# Designing a minibinder against a DUF736 domain-containing protein

The target was a DUF736 domain-containing protein from Pseudomonadota.

Target sequence: MANALGYVSETKTGFEGALAMMNLTAAIRIEKNAEKAADGQPDYRIFAGETSTEIGGGWLRKAKASGREYVSITLADPQIGPRKIYANLAPVKGKKGRHVILWNPRD

Starting binder sequence: SILKKILKSFKKMYKKVKKSGDKKAIREFRKVLKQAKRLLKKFPKDSKNEILIFVNRAAKRFLSKKHTAKQYVQIGKALISLLRLD

Predicted structure:
């Protein structure tokens, strides 16, 4: 997939897997944010690499047509570049618990 | 074959980890390599799917830059998690 930034598998606390983008290839963890009660905080926090650098956040969304839940993510880190990258977690057909990180370009 | 390329990449990562002298990372990556060999054997020889293509690309890109032994262990474990069949 040309727009695939990575792949993750579901865990008890969120998702884990790998990113392989032009400027960053690293292990990634997407963790449920236990403190989501505060307004404006993301539903998930995103960490990359051995030092677990926080590189973004995630929000639980519903697809308008199907009602299917999915996670929308934003990645913001100097190694990625000056602009934020938006992506969605989409299920991998036939692979239960597996999701592709699909780039969602925005203007 | 893509399966052979993936295994070759895991073997290259193991070589990098061994050169580090980090005994804990060497033990951990040896387990990763053993798991990779086992999991890759379960795929048909001519397998083509987006996860295998991604794993191959990610491993090659990771190897193209400098990393610590611990970073190799982390990426190895992450890629192994994607190779498991349900």
């Amino acid at each position: 997939m040309a727009n695939a930034l990575g792949y993750v598998s579901e865990t008890k606390t969120g998702f884990e897997g790998a990113l392989a983008m032009m400027n960053l290839t690293a292990a990634i963890r997407i963790e449920k944010n236990a403190e989501k009660a505060a307004d404006g905080q993301p539903d998930y926090r995103i960490f990359a690499g051995e030092t677990s650098t926080e590189i973004g956040g995630g929000w639980l969304r519903k697809a308008k047509a199907s009602g299917r839940e999915y996670v929308s993510i934003t990645l913001a880190d100097p190694q990625i570049g000056p602009r934020k990258i938006y992506a969605n977690l989409a299920p991998v057909k036939g692979k239960k618990g597996r999701h592709v990180i699909l780039w969602n370009p925005r203007d | 074959s893509i399966l052979k390329k993936i295994l070759k990449s895991f073997k290259k990562m193991y070589k990098k980890v061994k050169k580090s002298g980090d005994k804990k990372a060497i033990r951990e990556f040896r387990k990763v390599l053993k798991q990779a060999k086992r999991l890759l054997k379960k795929f048909p020889k001519d397998s083509k799917n987006e996860i295998l293509i991604f794993v191959n690309r990610a491993a090659k890109r990771f190897l193209s830059k400098k990393h610590t032994a611990k970073q190799y262990v982390q990426i190895g474990k992450a890629l192994i998690s994607l190779l498991r069949l349900d």

Every structure and effect described here came from a computed prediction of the interface, not from measurement.

## Helices 3 and 4 along the target's strands

The first mutant combined F62I in helix 3 with I75M in helix 4. F62 had rested against target T25, and I75 against target A26. Compared with the starting sequence, the pair was predicted to make a far better binder. The binder shifted on the target, and M75 took over the contact with T25 while I62 only grazed it. Binder F54 exchanged target A18 and L19 for A4 and L5, R61 reached target M22, and R57 lost its hydrogen bond to the target backbone. The new seating may explain the gain, though neither change could be credited alone. Both were carried forward into the parent sequence.

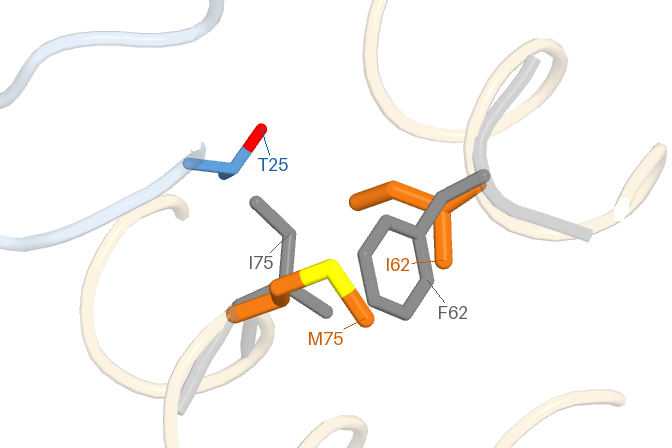
I75M and F62I beside target T25, with the old binder laid onto the new pose, old side chains in gray, new ones in orange and the target in blue. Only one of the repeated predictions is pictured each time, with dashes for its possible hydrogen bonds; some don't hold up in repeat predictions, and the text doesn't count them.

R84K altered a helix 4 residue that had no lasting contact with the target. When assessed by computation, the mutant performed like the parent sequence. Lysine found no steady partner either, as might be expected when one positive side chain replaces another outside the contact surface. R84 was retained.

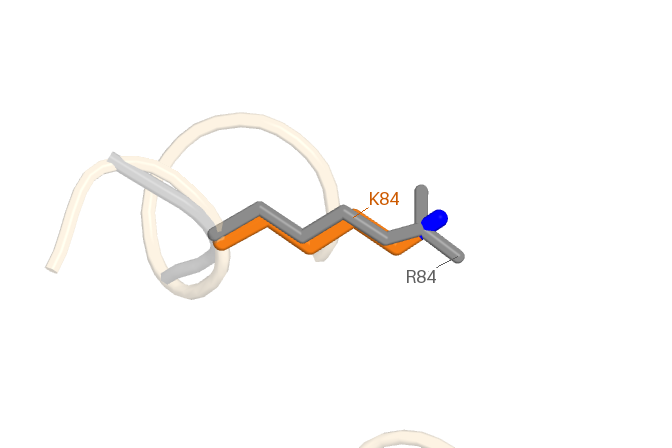
R84K, with no target residue near enough to be drawn.

Q74F and L85W were made together in helix 4. Q74 had hydrogen-bonded to the backbone of target T25, while L85 lay against target Y7 and V8 and made a backbone hydrogen bond to R98. Checked in silico, the pair looked like a downgrade. F74 touched target E50, and W85 added contacts with target V92, K95 and R98 and a hydrogen bond to the V8 backbone. However, the T25 bond disappeared, as did the salt bridges from binder K77 to target E50 and from binder D86 to target R98. These polar losses may have outweighed the added packing, and neither change was kept.

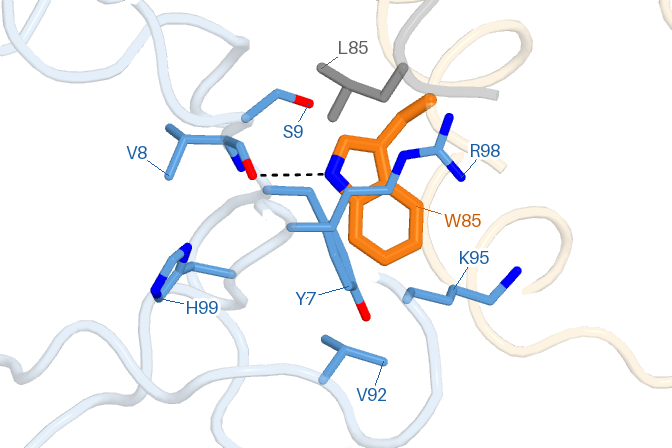
L85W among target Y7, V8, S9, V92, K95, R98 and H99.

Next came S81I, at a helix 4 serine that only brushed target G17, A18 and A27. The change was predicted to help binding. Isoleucine settled against all three residues. Glycine and alanine offer little bulk, so a larger nonpolar side chain probably filled space that serine had left open. S81I joined the parent sequence.

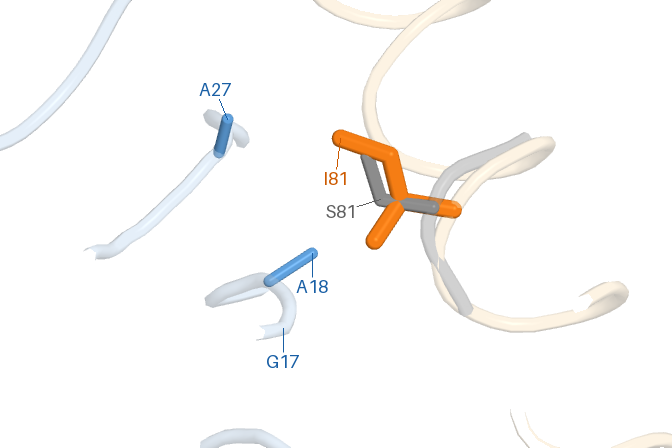
S81I facing target G17, A18 and A27.

## The ends of helix 3 and the following loop

E50D shortened a binder residue in helix 3 that leaned on target Y7, and the accompanying K65R altered a loop residue hydrogen-bonded to the backbone of target M22. Against the parent sequence, the pair was predicted to leave binding essentially unchanged. D50 still met Y7, and R65 kept the hydrogen bond while also lying against M22. Both changes preserved charge and partner, which probably explains the result. Neither was adopted.

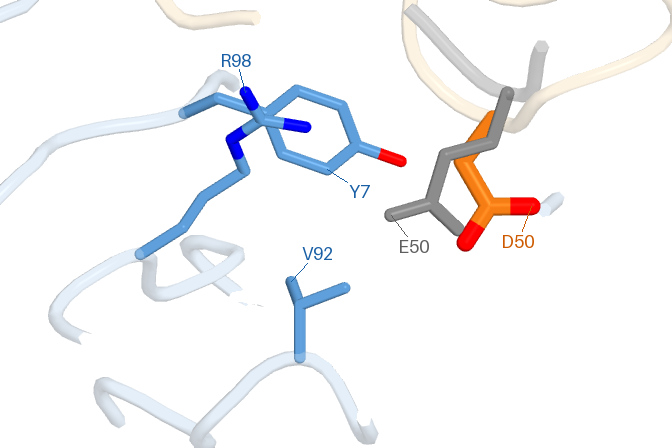
Binder E50D near target Y7, V92 and R98.

I62T put a smaller, polar residue where isoleucine had made only glancing contact with target T25. In the modelled comparison, the mutant performed much like the parent sequence. Threonine had no persistent target contact, suggesting that position 62 contributed little in this pose. I62 stayed.

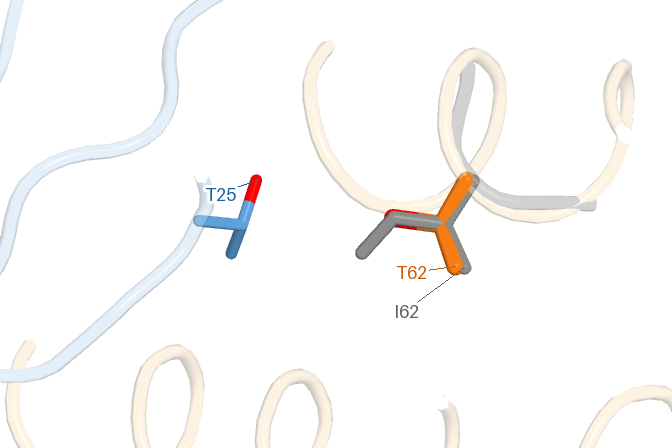
I62T beside target T25.

## The binder's C-terminal end

D86A removed the acidic side chain of the binder's terminal residue, which had formed salt bridges with target K95 and R98. In silico, this looked like an upgrade. A86 made a backbone hydrogen bond to K95, and binder E50 gained a hydrogen bond to target Y7 and contact with V92. Exposed salt bridges often contribute little because water competes for both charges, so giving them up may have allowed a better fit nearby at small cost. D86A entered the parent sequence.

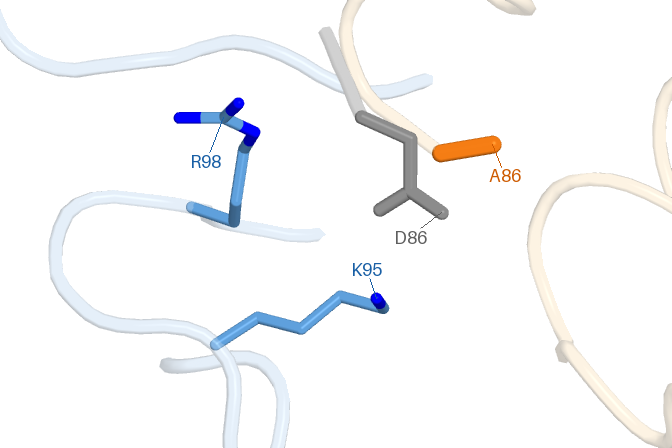
D86A with target K95 and R98.

The neighboring change L85Y replaced a leucine that nestled against target Y7, V8 and R98. It was predicted to hurt binding. Tyrosine kept those partners, reached target S9 and G17, and hydrogen-bonded to the E16 backbone, but binder E50 lost contact with target V92. The added contacts did not explain the decline, although the larger ring may have disturbed the fit around it. L85 was retained.

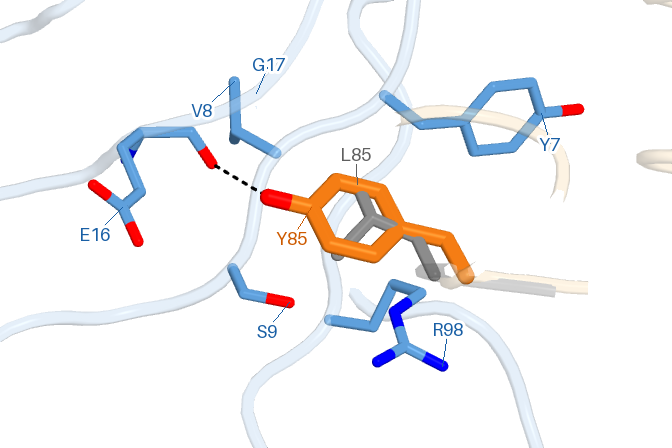
L85Y among target Y7, V8, S9, E16, G17 and R98.

## The target-facing side of helix 3

R61D reversed the charge of a residue that hydrogen-bonded to the backbone of target A20 and lay along M22. Relative to the parent sequence, it was predicted to leave the binder about as good as before. Aspartate lost the hydrogen bond and scarcely reached M22, so the arginine's contacts were apparently dispensable. The change was not carried forward.

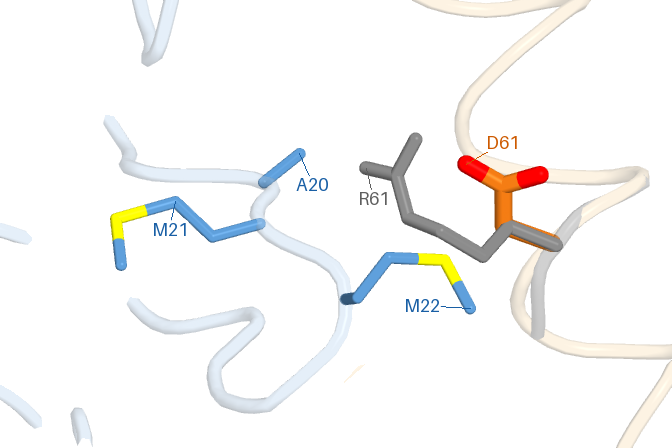
R61D near target A20, M21 and M22.

I51Y was paired with R57I. I51 had rested on target Y7, whereas R57 only skimmed target M1 and A2. Assessed computationally, the mutant underperformed the parent sequence. Y51 touched target Y7 and K95, I57 had no stable partner, and binder E50 lost its contact with target V92. A bulky ring at 51 may have displaced its neighbor, but an effect of R57I could not be excluded. Both were dropped.

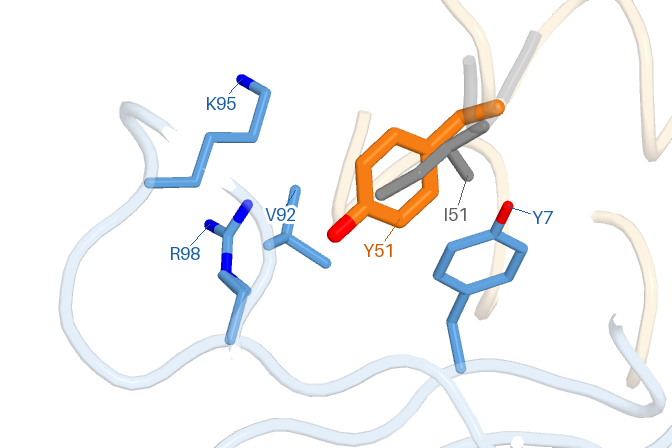
I51Y with target Y7, V92, K95 and R98.

E50D was then combined with I51K. Both original binder residues touched target Y7, and E50 also hydrogen-bonded to it and contacted target V92. The in silico check indicated a downgrade. K51 still lay against Y7, but D50 hardly reached target M1 and Y7, and A86 lost its bond to target K95. Lysine may have been unwelcome near that positively charged residue. Yet the earlier tolerance of E50D did not clear it of blame, since that mutant predated the contacts E50 gained with D86A. Neither change was kept.

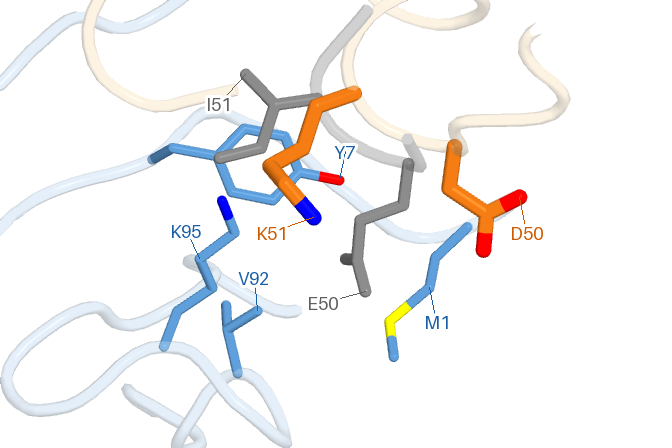
Binder E50D and I51K near target M1, Y7, V92 and K95.

## Helix 4 and the loops around helix 3

M75L exchanged the helix 4 methionine lying against target T25 for a branched residue of similar size. It was predicted to make no real difference to binding. Leucine made the same contact, suggesting that either nonpolar side chain could cover this threonine. M75 remained.

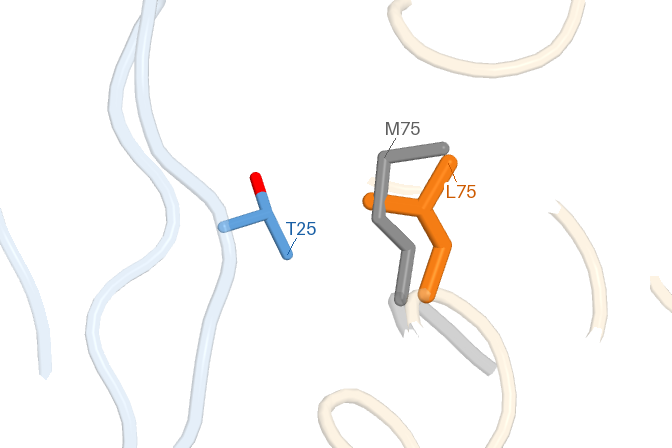
M75L beside target T25.

Q74Y and L85Q altered, respectively, the glutamine bonded to the backbone of target T25 and the leucine touching target Y7, V8 and R98. Against the parent sequence, they were predicted to give a poorer binder. Y74 lay against target A26, G49 and E50 and bonded to the backbone of the latter two, while binder K77 lost its salt bridge to target E50. Q85 gained a bond to the target E16 backbone but left Y7. Either the disrupted polar contacts around 74 or the reduced nonpolar packing at 85 could have been responsible. Both changes were discarded.

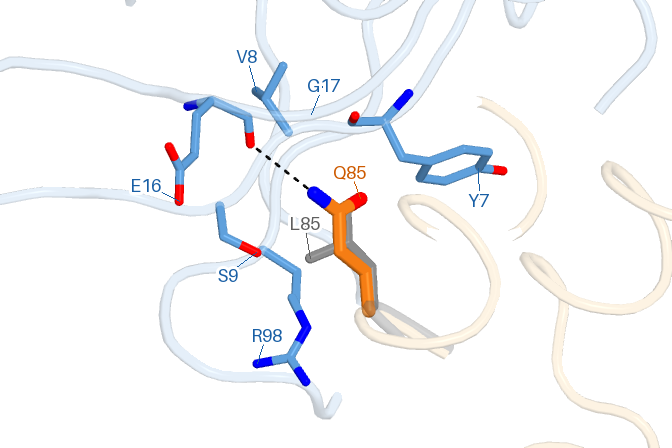
L85Q among target Y7, V8, S9, E16, G17 and R98.

N49Q lengthened a loop residue that just reached target K95, and L82F enlarged a helix 4 residue seated on target Y7 and A18. On assessment, this mutant was predicted to fall short of the parent sequence. Q49 remained peripheral, while F82 spread onto target G6, L19 and A20, and binder E50 lost its contacts with target Y7 and V92. The ring may have crowded a surface already used by binder F54, although L82F was not tested alone. The pair was set aside.

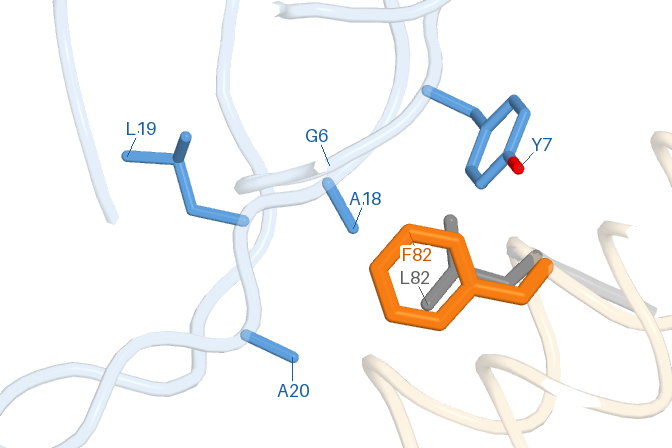
L82F over target G6, Y7, A18, L19 and A20.

Q74W and A78L enlarged residues one turn apart on helix 4. Q74 had bonded to the backbone of target T25, and A78 sat against target T25 and A26. In silico, the pair looked like a severe downgrade. Both new side chains touched T25 and A26, and L78 also reached target A27. Binder I81 lost its own contact with A27, and the K77 salt bridge to target E50 broke. The combined bulk probably kept the helix from seating closely, and neither change was retained.

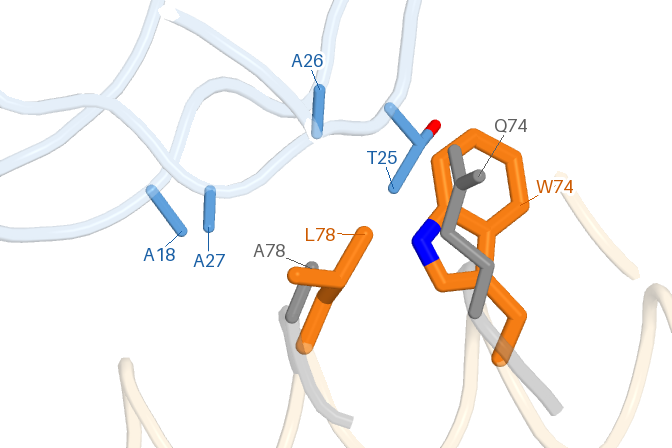
A78L and Q74W with target A18, T25, A26 and A27.

The next change, K65I, replaced the loop lysine that hydrogen-bonded to the backbone of target M22. It did not appreciably alter predicted binding. Isoleucine, whose side chain cannot form that bond, only grazed M22, implying that the bond was worth little. K65 was kept.

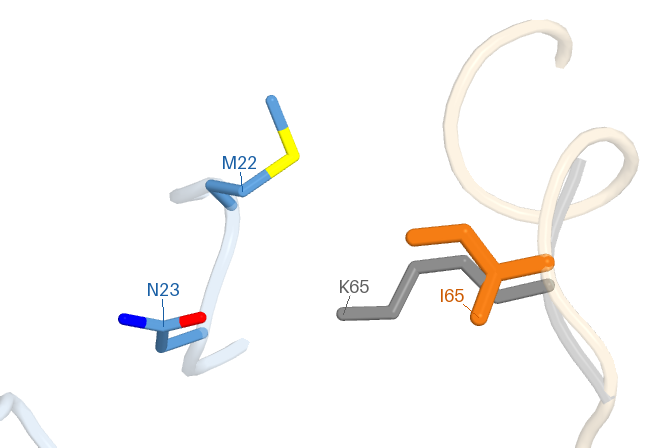
K65I near target M22 and N23.

## The middle of helix 3

F54S in helix 3 was combined with Q74R in helix 4. F54 had covered target A4, L5, G6, Y7 and A20, and Q74 had bonded to the target T25 backbone. Compared with the parent sequence, the mutant was predicted to be a poorer binder. S54 kept only Y7, R74 scarcely touched target E50, and binder L79 came against T25. Loss of the ring's broad coverage was a likely cause, though Q74R may also have mattered. Neither change was adopted.

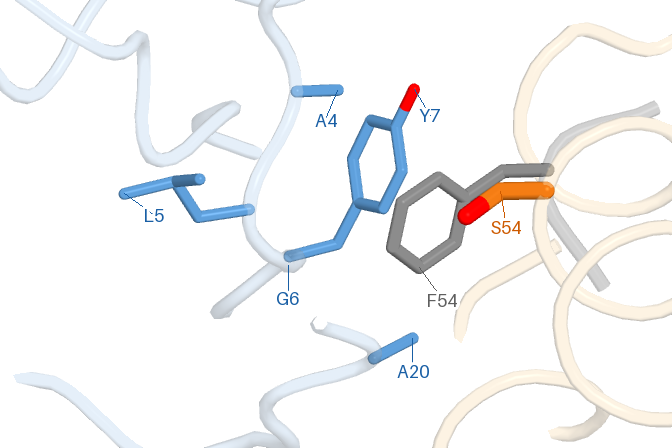
F54S facing target A4, L5, G6, Y7 and A20.

F54V, made alone, replaced the ring covering those same five target residues with a small nonpolar side chain. Assessed by computation, it greatly underperformed the parent sequence. Valine reached only target Y7, and although binder L79 gained contact with target T25, binder E50 lost its hold on target Y7 and V92. Nonpolar character alone therefore seemed insufficient without the ring's reach. The contacts did not settle why the serine-containing mutant had suffered less. F54 stayed.

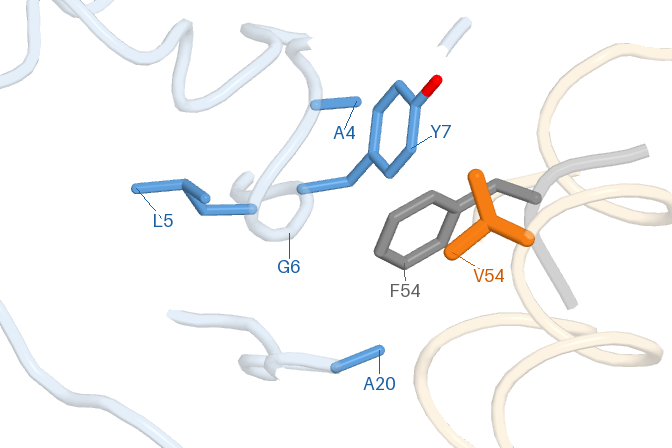
F54V facing target A4, L5, G6, Y7 and A20.

R61Y put an aromatic ring in place of the arginine that bonded to the target A20 backbone and touched M22. Checked in silico, it looked like an even trade. Tyrosine rested on M22 without the hydrogen bond. Together with R61D, this suggested a position largely indifferent to side-chain chemistry, and R61 was left in place.

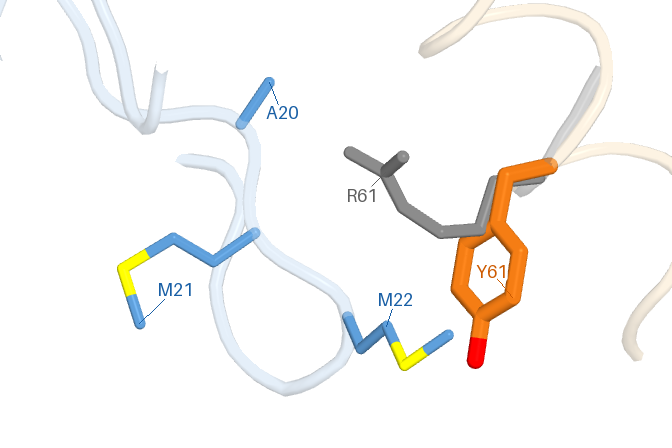
R61Y near target A20, M21 and M22.

## The whole interface

The best design carried F62I, I75M, S81I and D86A. It was predicted to bind far better than the starting sequence, and its interface was modelled with confidence.

Final binder sequence: SILKKILKSFKKMYKKVKKSGDKKAIREFRKVLKQAKRLLKKFPKDSKNEILIFVNRAAKRILSKKHTAKQYVQMGKALIILLRLA

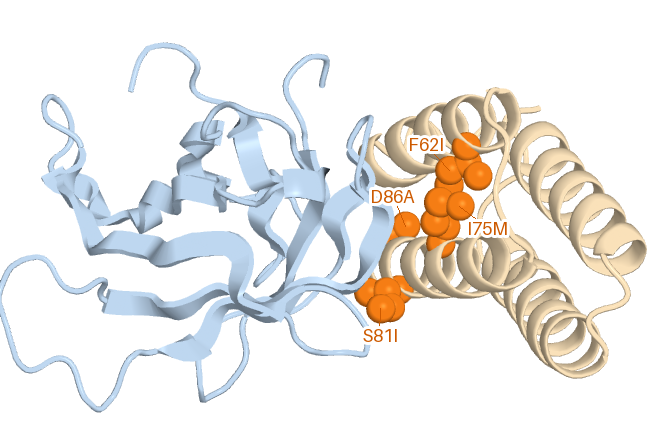
The whole final complex, with the target in pale blue, the binder in pale orange and side chains that differ from the start as orange spheres.

## What this target wants from a binder

The predictions favored nonpolar side chains sized to the target's strands. These included a broad aromatic ring at binder position 54, over target A4 to Y7 and A20, and isoleucine at 81, over target G17, A18 and A27. Around target Y7, the preferred arrangement was aliphatic residues at binder positions 51, 82 and 85, with a glutamate at 50 long enough to hydrogen-bond to the tyrosine. At 86, alanine was favored over aspartate despite the nearby positive charges.

Near target T25, the best predicted binders had methionine or leucine at 75, alanine at 78, glutamine at 74, and K77 paired with target E50. The evidence for 74 and 78 came only from double mutants, and K77 was never varied. Binder positions 61, 65 and 84 tolerated the changes tried, and 62 accepted threonine in place of isoleucine.

The predictions argued most strongly against shrinking F54 or enlarging 74 and 78 together. Every mutant with an aromatic ring at 51, 74, 82 or 85 also fared worse, although only L85Y isolated the effect. Such rings often touched more of the target while other binder residues lost contacts, so the favored side chain was one that filled its own space and left its neighbors seated.